# Fitting a nanobody to an S4 domain protein

The target is an RNA-binding S4 domain-containing protein from Actinomycetes: MRARIRRCPIIIVDMTDESRIADISLGSDSIRLGQLLKFAGLLDSGGDGKEAVIDGLVTVNGQIERRRGRQLHDGDVVEYDGRRVRVRP

The starting binder is a 125-residue nanobody: QVQLVESGGGSVQAGGSLRLSCAASGYIGSIKIMGWFRQAPGKEREGVAALSTDGKLTYYADSVKGRFTVSLDNAKNTVYLQMNSLKPEDTALYYCAAATSSGGGFRYDSGIDYWGQGTQVTVSA

The two are predicted to dock like this:
């Protein structure tokens, strides 16, 4: 099953093959949101996601997060453009 | 300006183990993510395992969790993939991959800046 994620900013309700959350393990107690976004490759092009976060296009646990420095911990779920990742130990 | 050279591929029976190595050379200071992709015949290339070079983040595909371990030796600039409990479904061409500070992650291959030539892993029943 293939994700339907594209450059289209309004395809946020279709979570087909990405219905499962990809898990990313921390080597420490926490990680900053910007670091996770870069590592996970949630963005369409390279970059640290600064504009997407500031513009309110990224959620953490279903809530818009506008700070790239937001600390993420075990269990936190980050979503952008239908792509989801979960932080795990 | 970065070269990635894989080694360690081969044939093994199901339940066996292999360890892949990927030595990086050239201008390697910009590399922030290293890891492994694989492509089985007739399938799309998929991410297998990756880590950030600062050691803070690790990713494994669901199909390999608990069986594969990715690790990095910074002194040798070499990333490893220890593959245990191998299954016929693990048969694929395995590629070493690296991304720089502006590259994408290992969920999708669109942000990978450097690729190795690939090493074949074949697991017989």
């Amino acid at each position: 099953m293939r994700a339907r994620i594209r450059r289209c900013p309004i395809i946020i309700v279709d979570m087909t093959d990405e219905s499962r959350i990809a898990d990313i393990s921390l080597g420490s107690d926490s990680i900053r949101l910007g670091q996770l976004l870069k590592f996970a490759g949630l963005l369409d092009s390279g970059g640290d996601g600064k504009e997407a976060v500031i513009d309110g296009l990224v959620t953490v646990n279903g809530q818009i997060e506008r700070r790239r420095g937001r600390q993420l911990h075990d269990g936190d779920v980050v979503e952008y453009d239908g792509r989801r990742v979960r932080v795990r130990p | 300006q970065v070269q990635l050279v894989e080694s360690g591929g081969g044939s093994v029976q199901a339940g066996g183990s292999l360890r892949l190595s990927c030595a990086a050379s050239g201008y390697i200071g910009s590399i922030k993510i290293m890891g492994w992709f694989r492509q089985a015949p007739g399938k799309e290339r998929e991410g297998v395992a990756a880590l950030s070079t600062d050691g803070k983040l690790t990713y494994y595909a669901d199909s390999v969790k608990g069986r594969f371990t990715v690790s990095l030796d910074n002194a040798k600039n070499t990333v490893y993939l220890q593959m245990n409990s191998l299954k016929p479904e693990d048969t694929a061409l395995y590629y070493c991959a690296a991304a720089t500070s502006s590259g994408g992650g290992f969920r999708y291959d669109s942000g990978i800046d450097y690729w190795g030539q690939g090493t074949q892993v074949t697991v017989s029943a």

The site combines a target strand and loop, from Ala22 to Ile31, with a helix carrying Lys38 and Phe39. The binder's CDR2 loop hydrogen-bonds to the backbone of target Ser25 and Gly27, and all three CDR loops meet target Phe39. Numbering runs sequentially along each chain, without an antibody scheme.

All structures and binding effects here are computed, so experiments might show otherwise. Every mutation is in the binder, and each mutant is compared with its parent, the best design so far.

## CDR2 and partner positions in CDR1 and CDR3

In which direction do Lys32Glu and Lys56Leu push predicted binding?

Prediction: Upward. Glu32 brushes target Lys38, where Lys32 has no lasting contact. Leu56 keeps the lysine's backbone hydrogen bond to target Gly27 and its packing against Ile31. Charge complementarity or a more hydrophobic neighbor for Ile31 could explain the gain. Both mutations carry forward.

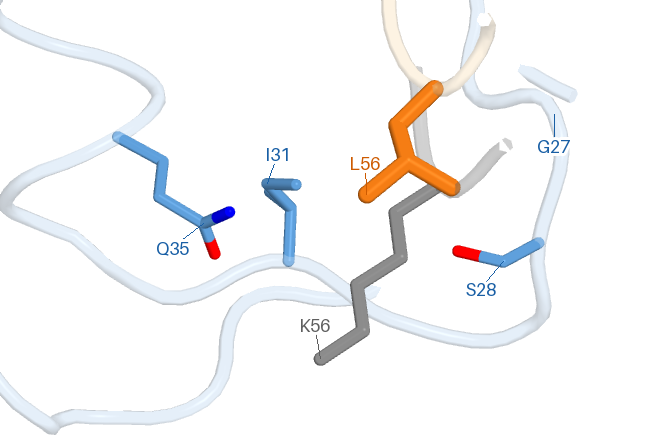
Lys56Leu beside target Gly27 and Ile31, with the old side chain gray, the new one orange and target residues blue. Only one of the repeated predictions is pictured each time, with dashes for its possible hydrogen bonds; a bond that most other predictions lack is treated as absent in the text.

Which way does modelled affinity move with Leu57Gln and Ser110Thr?

Prediction: Sharply downward. The parent's Leu57 nestles among target Ile24, Ile31, Leu36 and Phe39, while Ser110 has no steady partner. The mutant cannot be placed reliably, but a polar amide seems poorly suited to that hydrophobic patch.

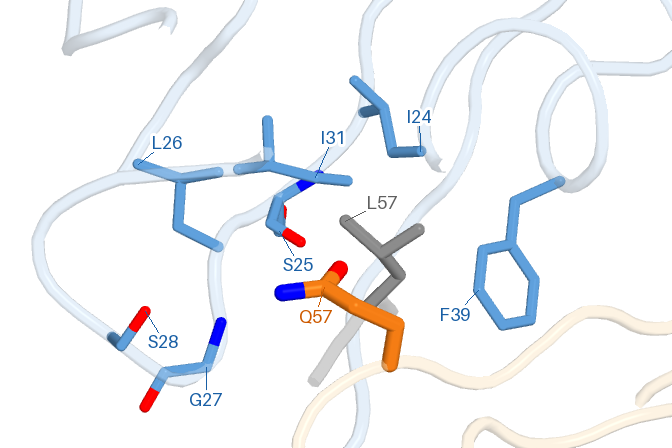
Leu57Gln with target Ile24, Ile31 and Phe39.

Up, down or flat: how do Leu56Phe and Gly111Ala affect computed binding?

Prediction: Down. Leu56 rests against target Ile31 in the parent, and Gly111 makes no lasting contact. The ring may fit poorly, or alanine may restrict CDR3, but the mutant's position is too uncertain to tell.

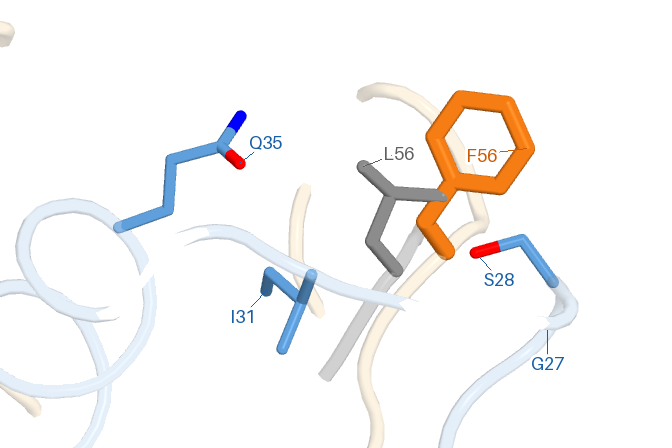
Leu56Phe near target Gly27, Ser28 and Ile31.

Are Leu57Gly and Tyr108Trp expected to strengthen binding?

Prediction: No, they probably weaken it greatly. Glycine removes the side chain that fills the target's hydrophobic patch, and tryptophan enlarges a ring lying against target Met15 and Arg83. No dependable complex emerges. Lost leucine packing is a plausible cause, though tryptophan may contribute.

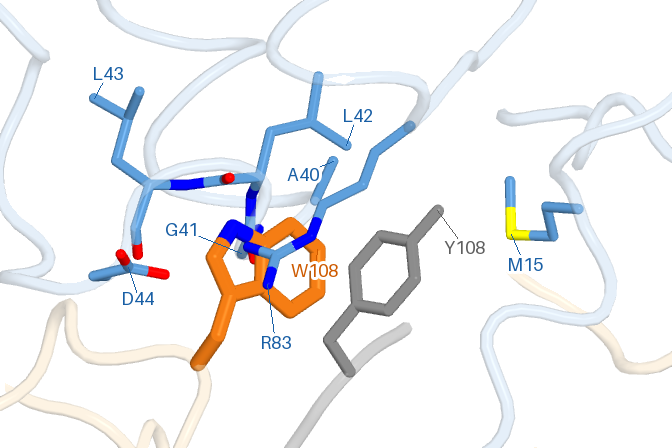
Tyr108Trp, overlaid on the parent's pose, near target Met15, Leu42 and Arg83.

In which direction do Gly103Phe and Gly111Arg push predicted binding?

Prediction: Downward. In the parent, Gly103 grazes target Lys38 and Gly46, and Gly111 has no stable partner. Glycine permits turns that larger residues resist, so CDR3 may change shape, although there is no trustworthy pose to check.

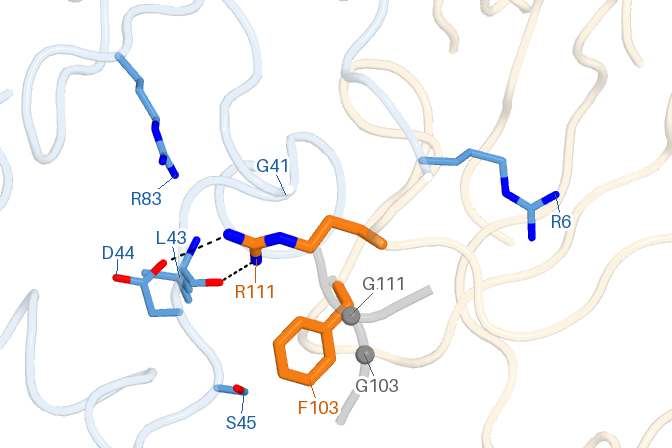
Gly103Phe and Gly111Arg with target Arg6, Asp44 and Arg83.

Where does modelled affinity go with Leu56Gly and Asp109Arg?

Prediction: Far downward. Glycine gives up the side chain that meets target Ile31, while arginine reverses a charge lying lightly against target Cys8 and Ile11. Either could matter, and the mutant's contacts remain unresolved.

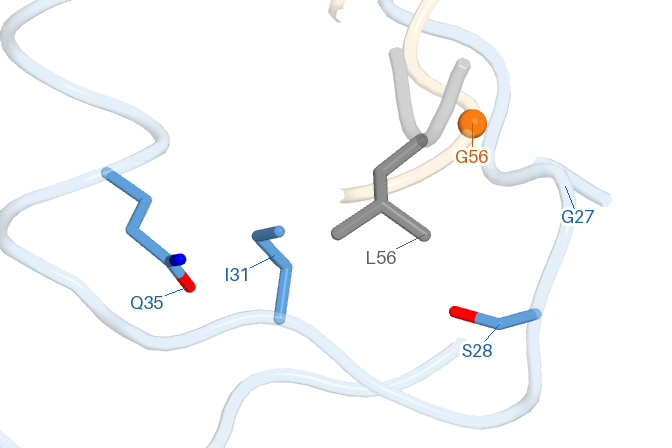
Leu56Gly beside target Gly27 and Ile31.

## CDR3 near target Ala22

Up, down or flat: what do Arg107Leu and Ile112Tyr do to computed binding?

Prediction: Down. The parent's Arg107 leans on target Ala22, while Ile112 has no regular contact with the target. The mutant finds no convincing placement, so contacts cannot say which mutation is responsible.

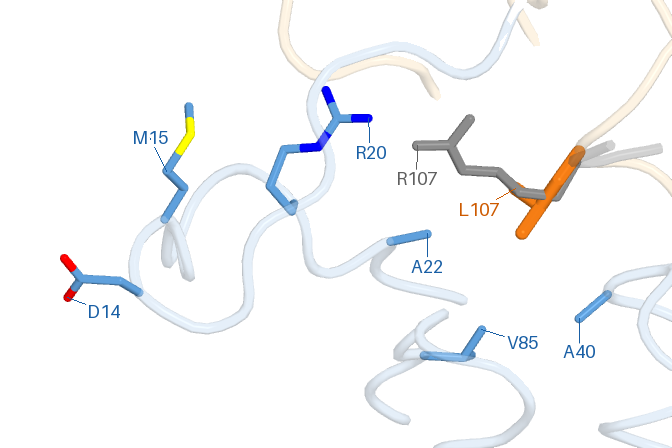
Arg107Leu near target Arg20, Ala22 and Ala40.

Is Ser102Asp together with Arg107Leu expected to strengthen binding?

Prediction: Yes, and by a lot. The binder shifts, and position 107 trades target Ala22 for Ile12, Ile24 and Ala40, adding a backbone hydrogen bond to Ala40. Binder Tyr59 also reaches target Ile12. At position 102, a faint contact with target Gly46 gives way to one with the positively charged Lys38.

Leucine appears to suit these nonpolar neighbors, yet the previous mutant has it too. The difference therefore lies in adding Asp102, keeping Ile112, or both. This mutant becomes the parent.

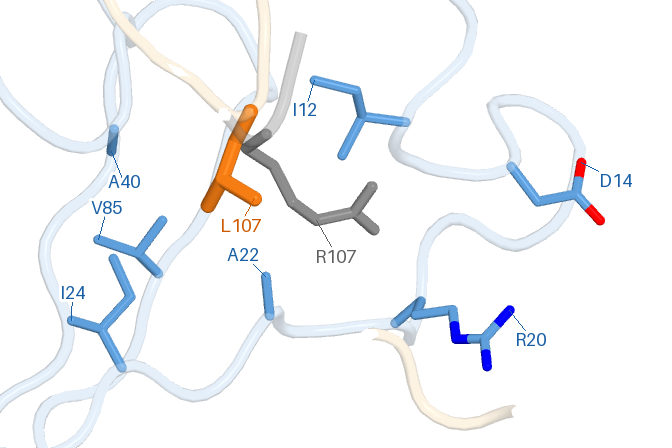
Arg107Leu among target Ile12, Ile24 and Ala40.

## Around target Ile31 and Phe39

In which direction do Leu57Arg and Ser110Ile push predicted binding?

Prediction: Steeply downward. Ser110 only skims target Pro9, whereas Leu57 occupies the hydrophobic patch. No reliable pose results, but burying a charge there should be costly. Like glutamine and glycine, arginine probably cannot replace leucine's nonpolar packing.

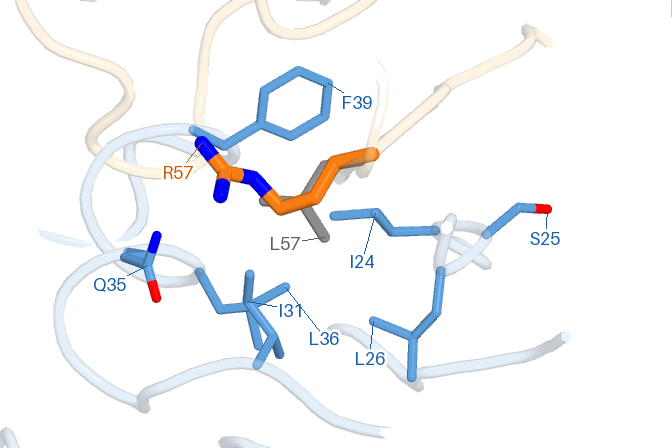
Leu57Arg, overlaid on the parent's pose, among target Ile24, Ile31, Leu36 and Phe39.

Which way does modelled affinity move with Ala50Gly and Leu56Tyr?

Prediction: Far downward. Without its methyl group, position 50 hardly reaches target Phe39. Tyr56 keeps the backbone bond to target Gly27 but lies against Ser28 instead of Ile31. The binder shifts, and its Tyr59 and Leu107 leave target Ile12, suggesting a broad loss of hydrophobic contact.

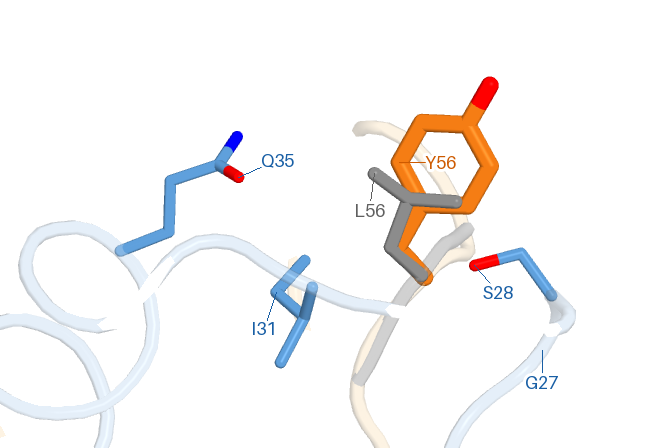
Leu56Tyr beside target Gly27, Ser28 and Ile31.

Up, down or flat: how do Leu51Ile and Gly105Pro affect computed binding?

Prediction: Down, by a wide margin. In the parent, Leu51 grazes target Phe39, and Gly105 skirts target residues Lys38 through Gly41. Proline's constrained backbone may distort CDR3, but with the mutant's placement uncertain, isoleucine cannot be excluded as a cause.

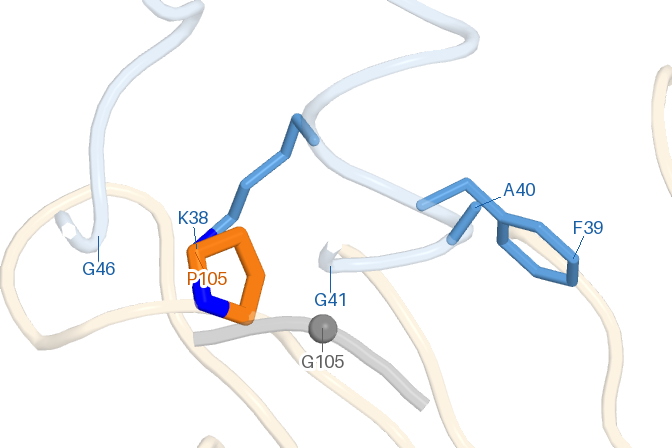
Gly105Pro, overlaid on the parent's pose, near target Lys38, Phe39, Ala40 and Gly41.

Are Ile33Gln and Phe106Val expected to strengthen binding?

Prediction: No, they probably weaken it. Position 33 still meets target Phe39, but position 106 exchanges its backbone hydrogen bond to that residue for packing. Binder Leu107 gains Phe39 as well, yet it and Tyr59 lose target Ile12, and binder Tyr108 loses target Leu42. Extra contact with Phe39 apparently does not compensate.

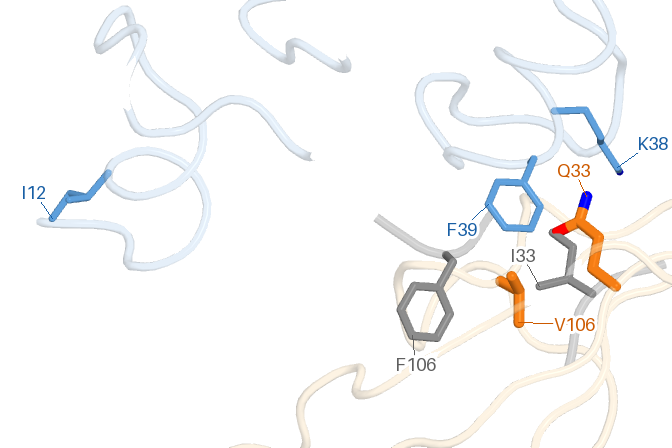
Phe106Val and Ile33Gln with target Ile12, Lys38 and Phe39.

## CDR3 along target Lys38 and the loop beyond

In which direction do Thr100Glu and Gly103Gln push predicted binding?

Prediction: Strongly downward. The parent's Thr100 and Gly103 both make backbone hydrogen bonds to target Lys38. Glu100 loses steady contact, and Gln103 merely brushes target Arg4 and Lys38. Binder Glu32 gains a salt bridge to Lys38, but binder Asp109 sits near the like-charged target Asp44, and packing on target Ile12 disappears. The salt bridge seems unable to offset these costs.

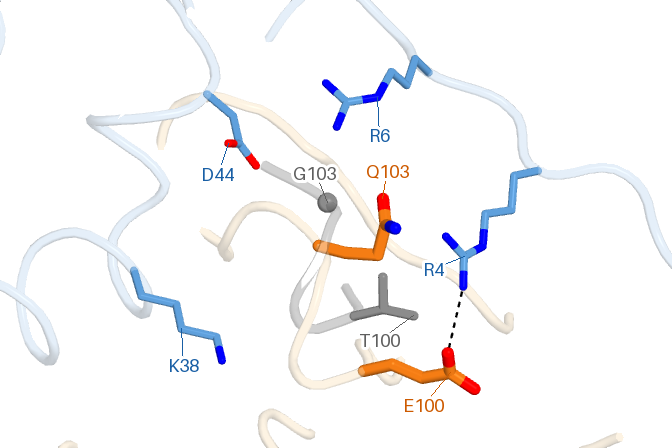
Gly103Gln and Thr100Glu with target Arg4, Lys38 and Asp44.

Where does modelled affinity go with Ala99Val and Asp109Glu?

Prediction: Upward. Val99 gains a light touch on target Lys38, while Glu109 gives up aspartate's faint contacts with target Gly41, Leu43, Asp44 and Ser45. The binder shifts, and its Tyr59 and Leu107 lose target Ile12, so that contact appears dispensable. Less repulsion from target Asp44 is possible, but the contacts do not clearly explain the gain. Both mutations join the parent.

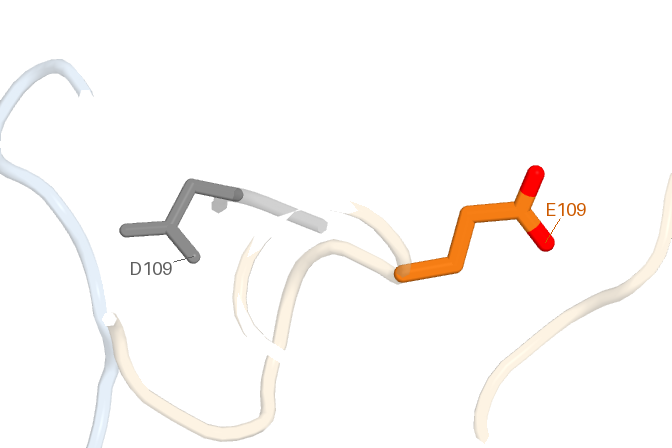
Asp109Glu, with the old binder overlaid on the new pose and no target residue near enough to draw.

## The CDR loops across the helix and its flanks

Up, down or flat: what do Ile33Leu and Phe106Trp do to computed binding?

Prediction: Far down. Position 33 keeps its packing on target Phe39, position 106 keeps its backbone bond to it, and binder Leu107 even adds target Ala22. These contacts leave the large drop unexplained.

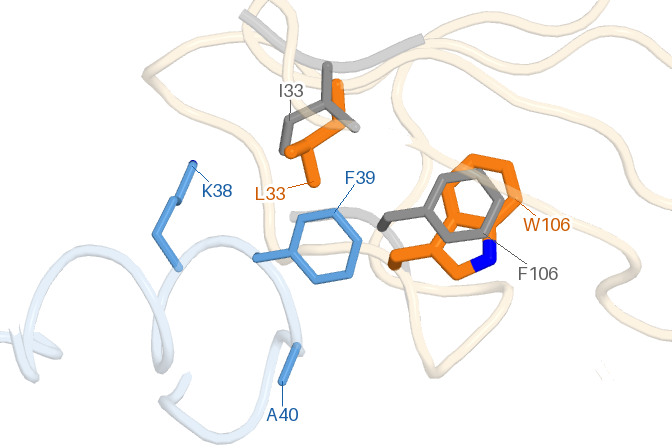
Phe106Trp and Ile33Leu beside target Lys38, Phe39 and Ala40.

Are Ser52Asn and Glu109Asp expected to strengthen binding?

Prediction: No, they probably weaken it. Asn52 meets target Phe39 as serine does, and Asp109, unlike glutamate, settles against target Gly41 with a backbone hydrogen bond. In the shifted pose, binder Phe37, Ala50 and Gly104 gain target Ile10, Phe39 and Lys38, respectively. Binder Tyr108 leaves target Gly41, and binder Asp62 moves away from the like-charged target Asp23. Most of this looks favorable, so the contacts do not account for the decline.

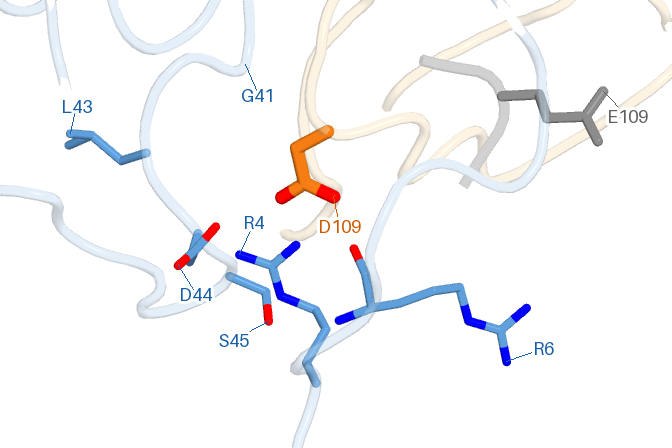
Glu109Asp near target Gly41 and Asp44, with the old binder overlaid on the new pose.

In which direction do Glu32Tyr and Leu56Lys push predicted binding?

Prediction: Downward. Tyr32 lies against target Lys38 and Phe39, where glutamate only grazes Lys38. Lys56 preserves the contacts with target Gly27 and Ile31. As with the first mutant, an acid at 32 or leucine at 56 seems preferable, but their effects are not separated.

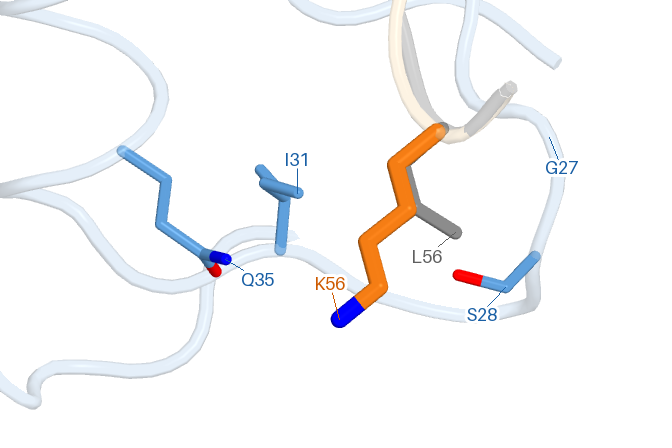
Leu56Lys beside target Gly27 and Ile31.

Which way does modelled affinity move with Leu57Gly and Phe106Pro?

Prediction: Sharply downward. Glycine removes leucine's reach into the hydrophobic patch, and proline constrains a backbone that hydrogen-bonds to target Phe39 in the parent. Both anchors may suffer, though no reliable structure shows it.

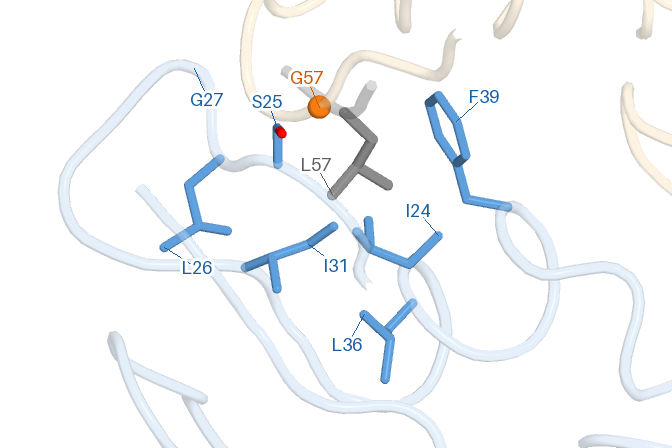
Leu57Gly among target Ile24, Ile31, Leu36 and Phe39.

## The whole interface

The best design carries Lys32Glu, Lys56Leu, Ala99Val, Ser102Asp, Arg107Leu and Asp109Glu. It is predicted to bind far better than the start, with moderate confidence in its interface.

Its sequence is: QVQLVESGGGSVQAGGSLRLSCAASGYIGSIEIMGWFRQAPGKEREGVAALSTDGLLTYYADSVKGRFTVSLDNAKNTVYLQMNSLKPEDTALYYCAAVTSDGGGFLYESGIDYWGQGTQVTVSA

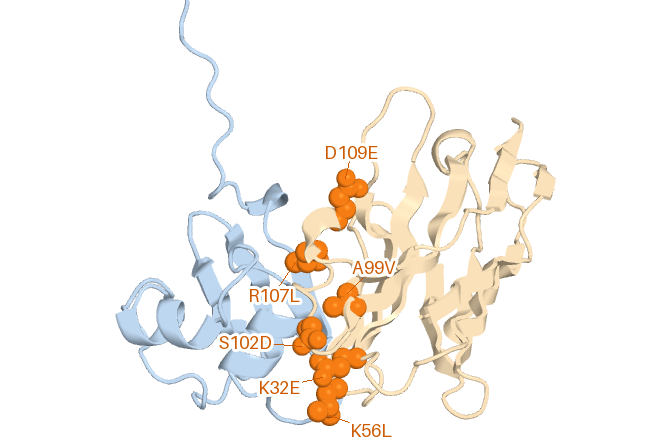
The final complex, with the target pale blue, the binder pale orange and side chains that differ from the start as orange spheres.

What does this target want from a binder? Since mutations come in pairs, individual preferences are inferences. In CDR2, the predictions favor aliphatic side chains: Leu57 against target Ile24, Ile31, Leu36 and Phe39, and Leu56 against Ile31. Backbone bonds from binder Leu56 and Thr58 secure this edge, along with a salt bridge from binder Lys65 to target Asp23.

Around target Phe39, they favor keeping binder Ile33, Ala50, Ser52, Tyr59 and Phe106. Near target Lys38, they favor acids at binder positions 32 and 102, with small residues at 100, 101 and 103 making backbone hydrogen bonds. Further along CDR3, nonpolar Leu107 meets target Ala40, aromatic Tyr108 covers target Gly41, Leu42 and Arg83, and the Val99 and Glu109 pair is preferred for reasons that remain unclear.

The predictions argue against glycine, polar or charged residues at binder position 57, aromatic rings or glycine at 56, bulk at 103, and proline at 105 or 106. Even conservative changes around target Phe39 can lower predicted binding while the contacts look intact.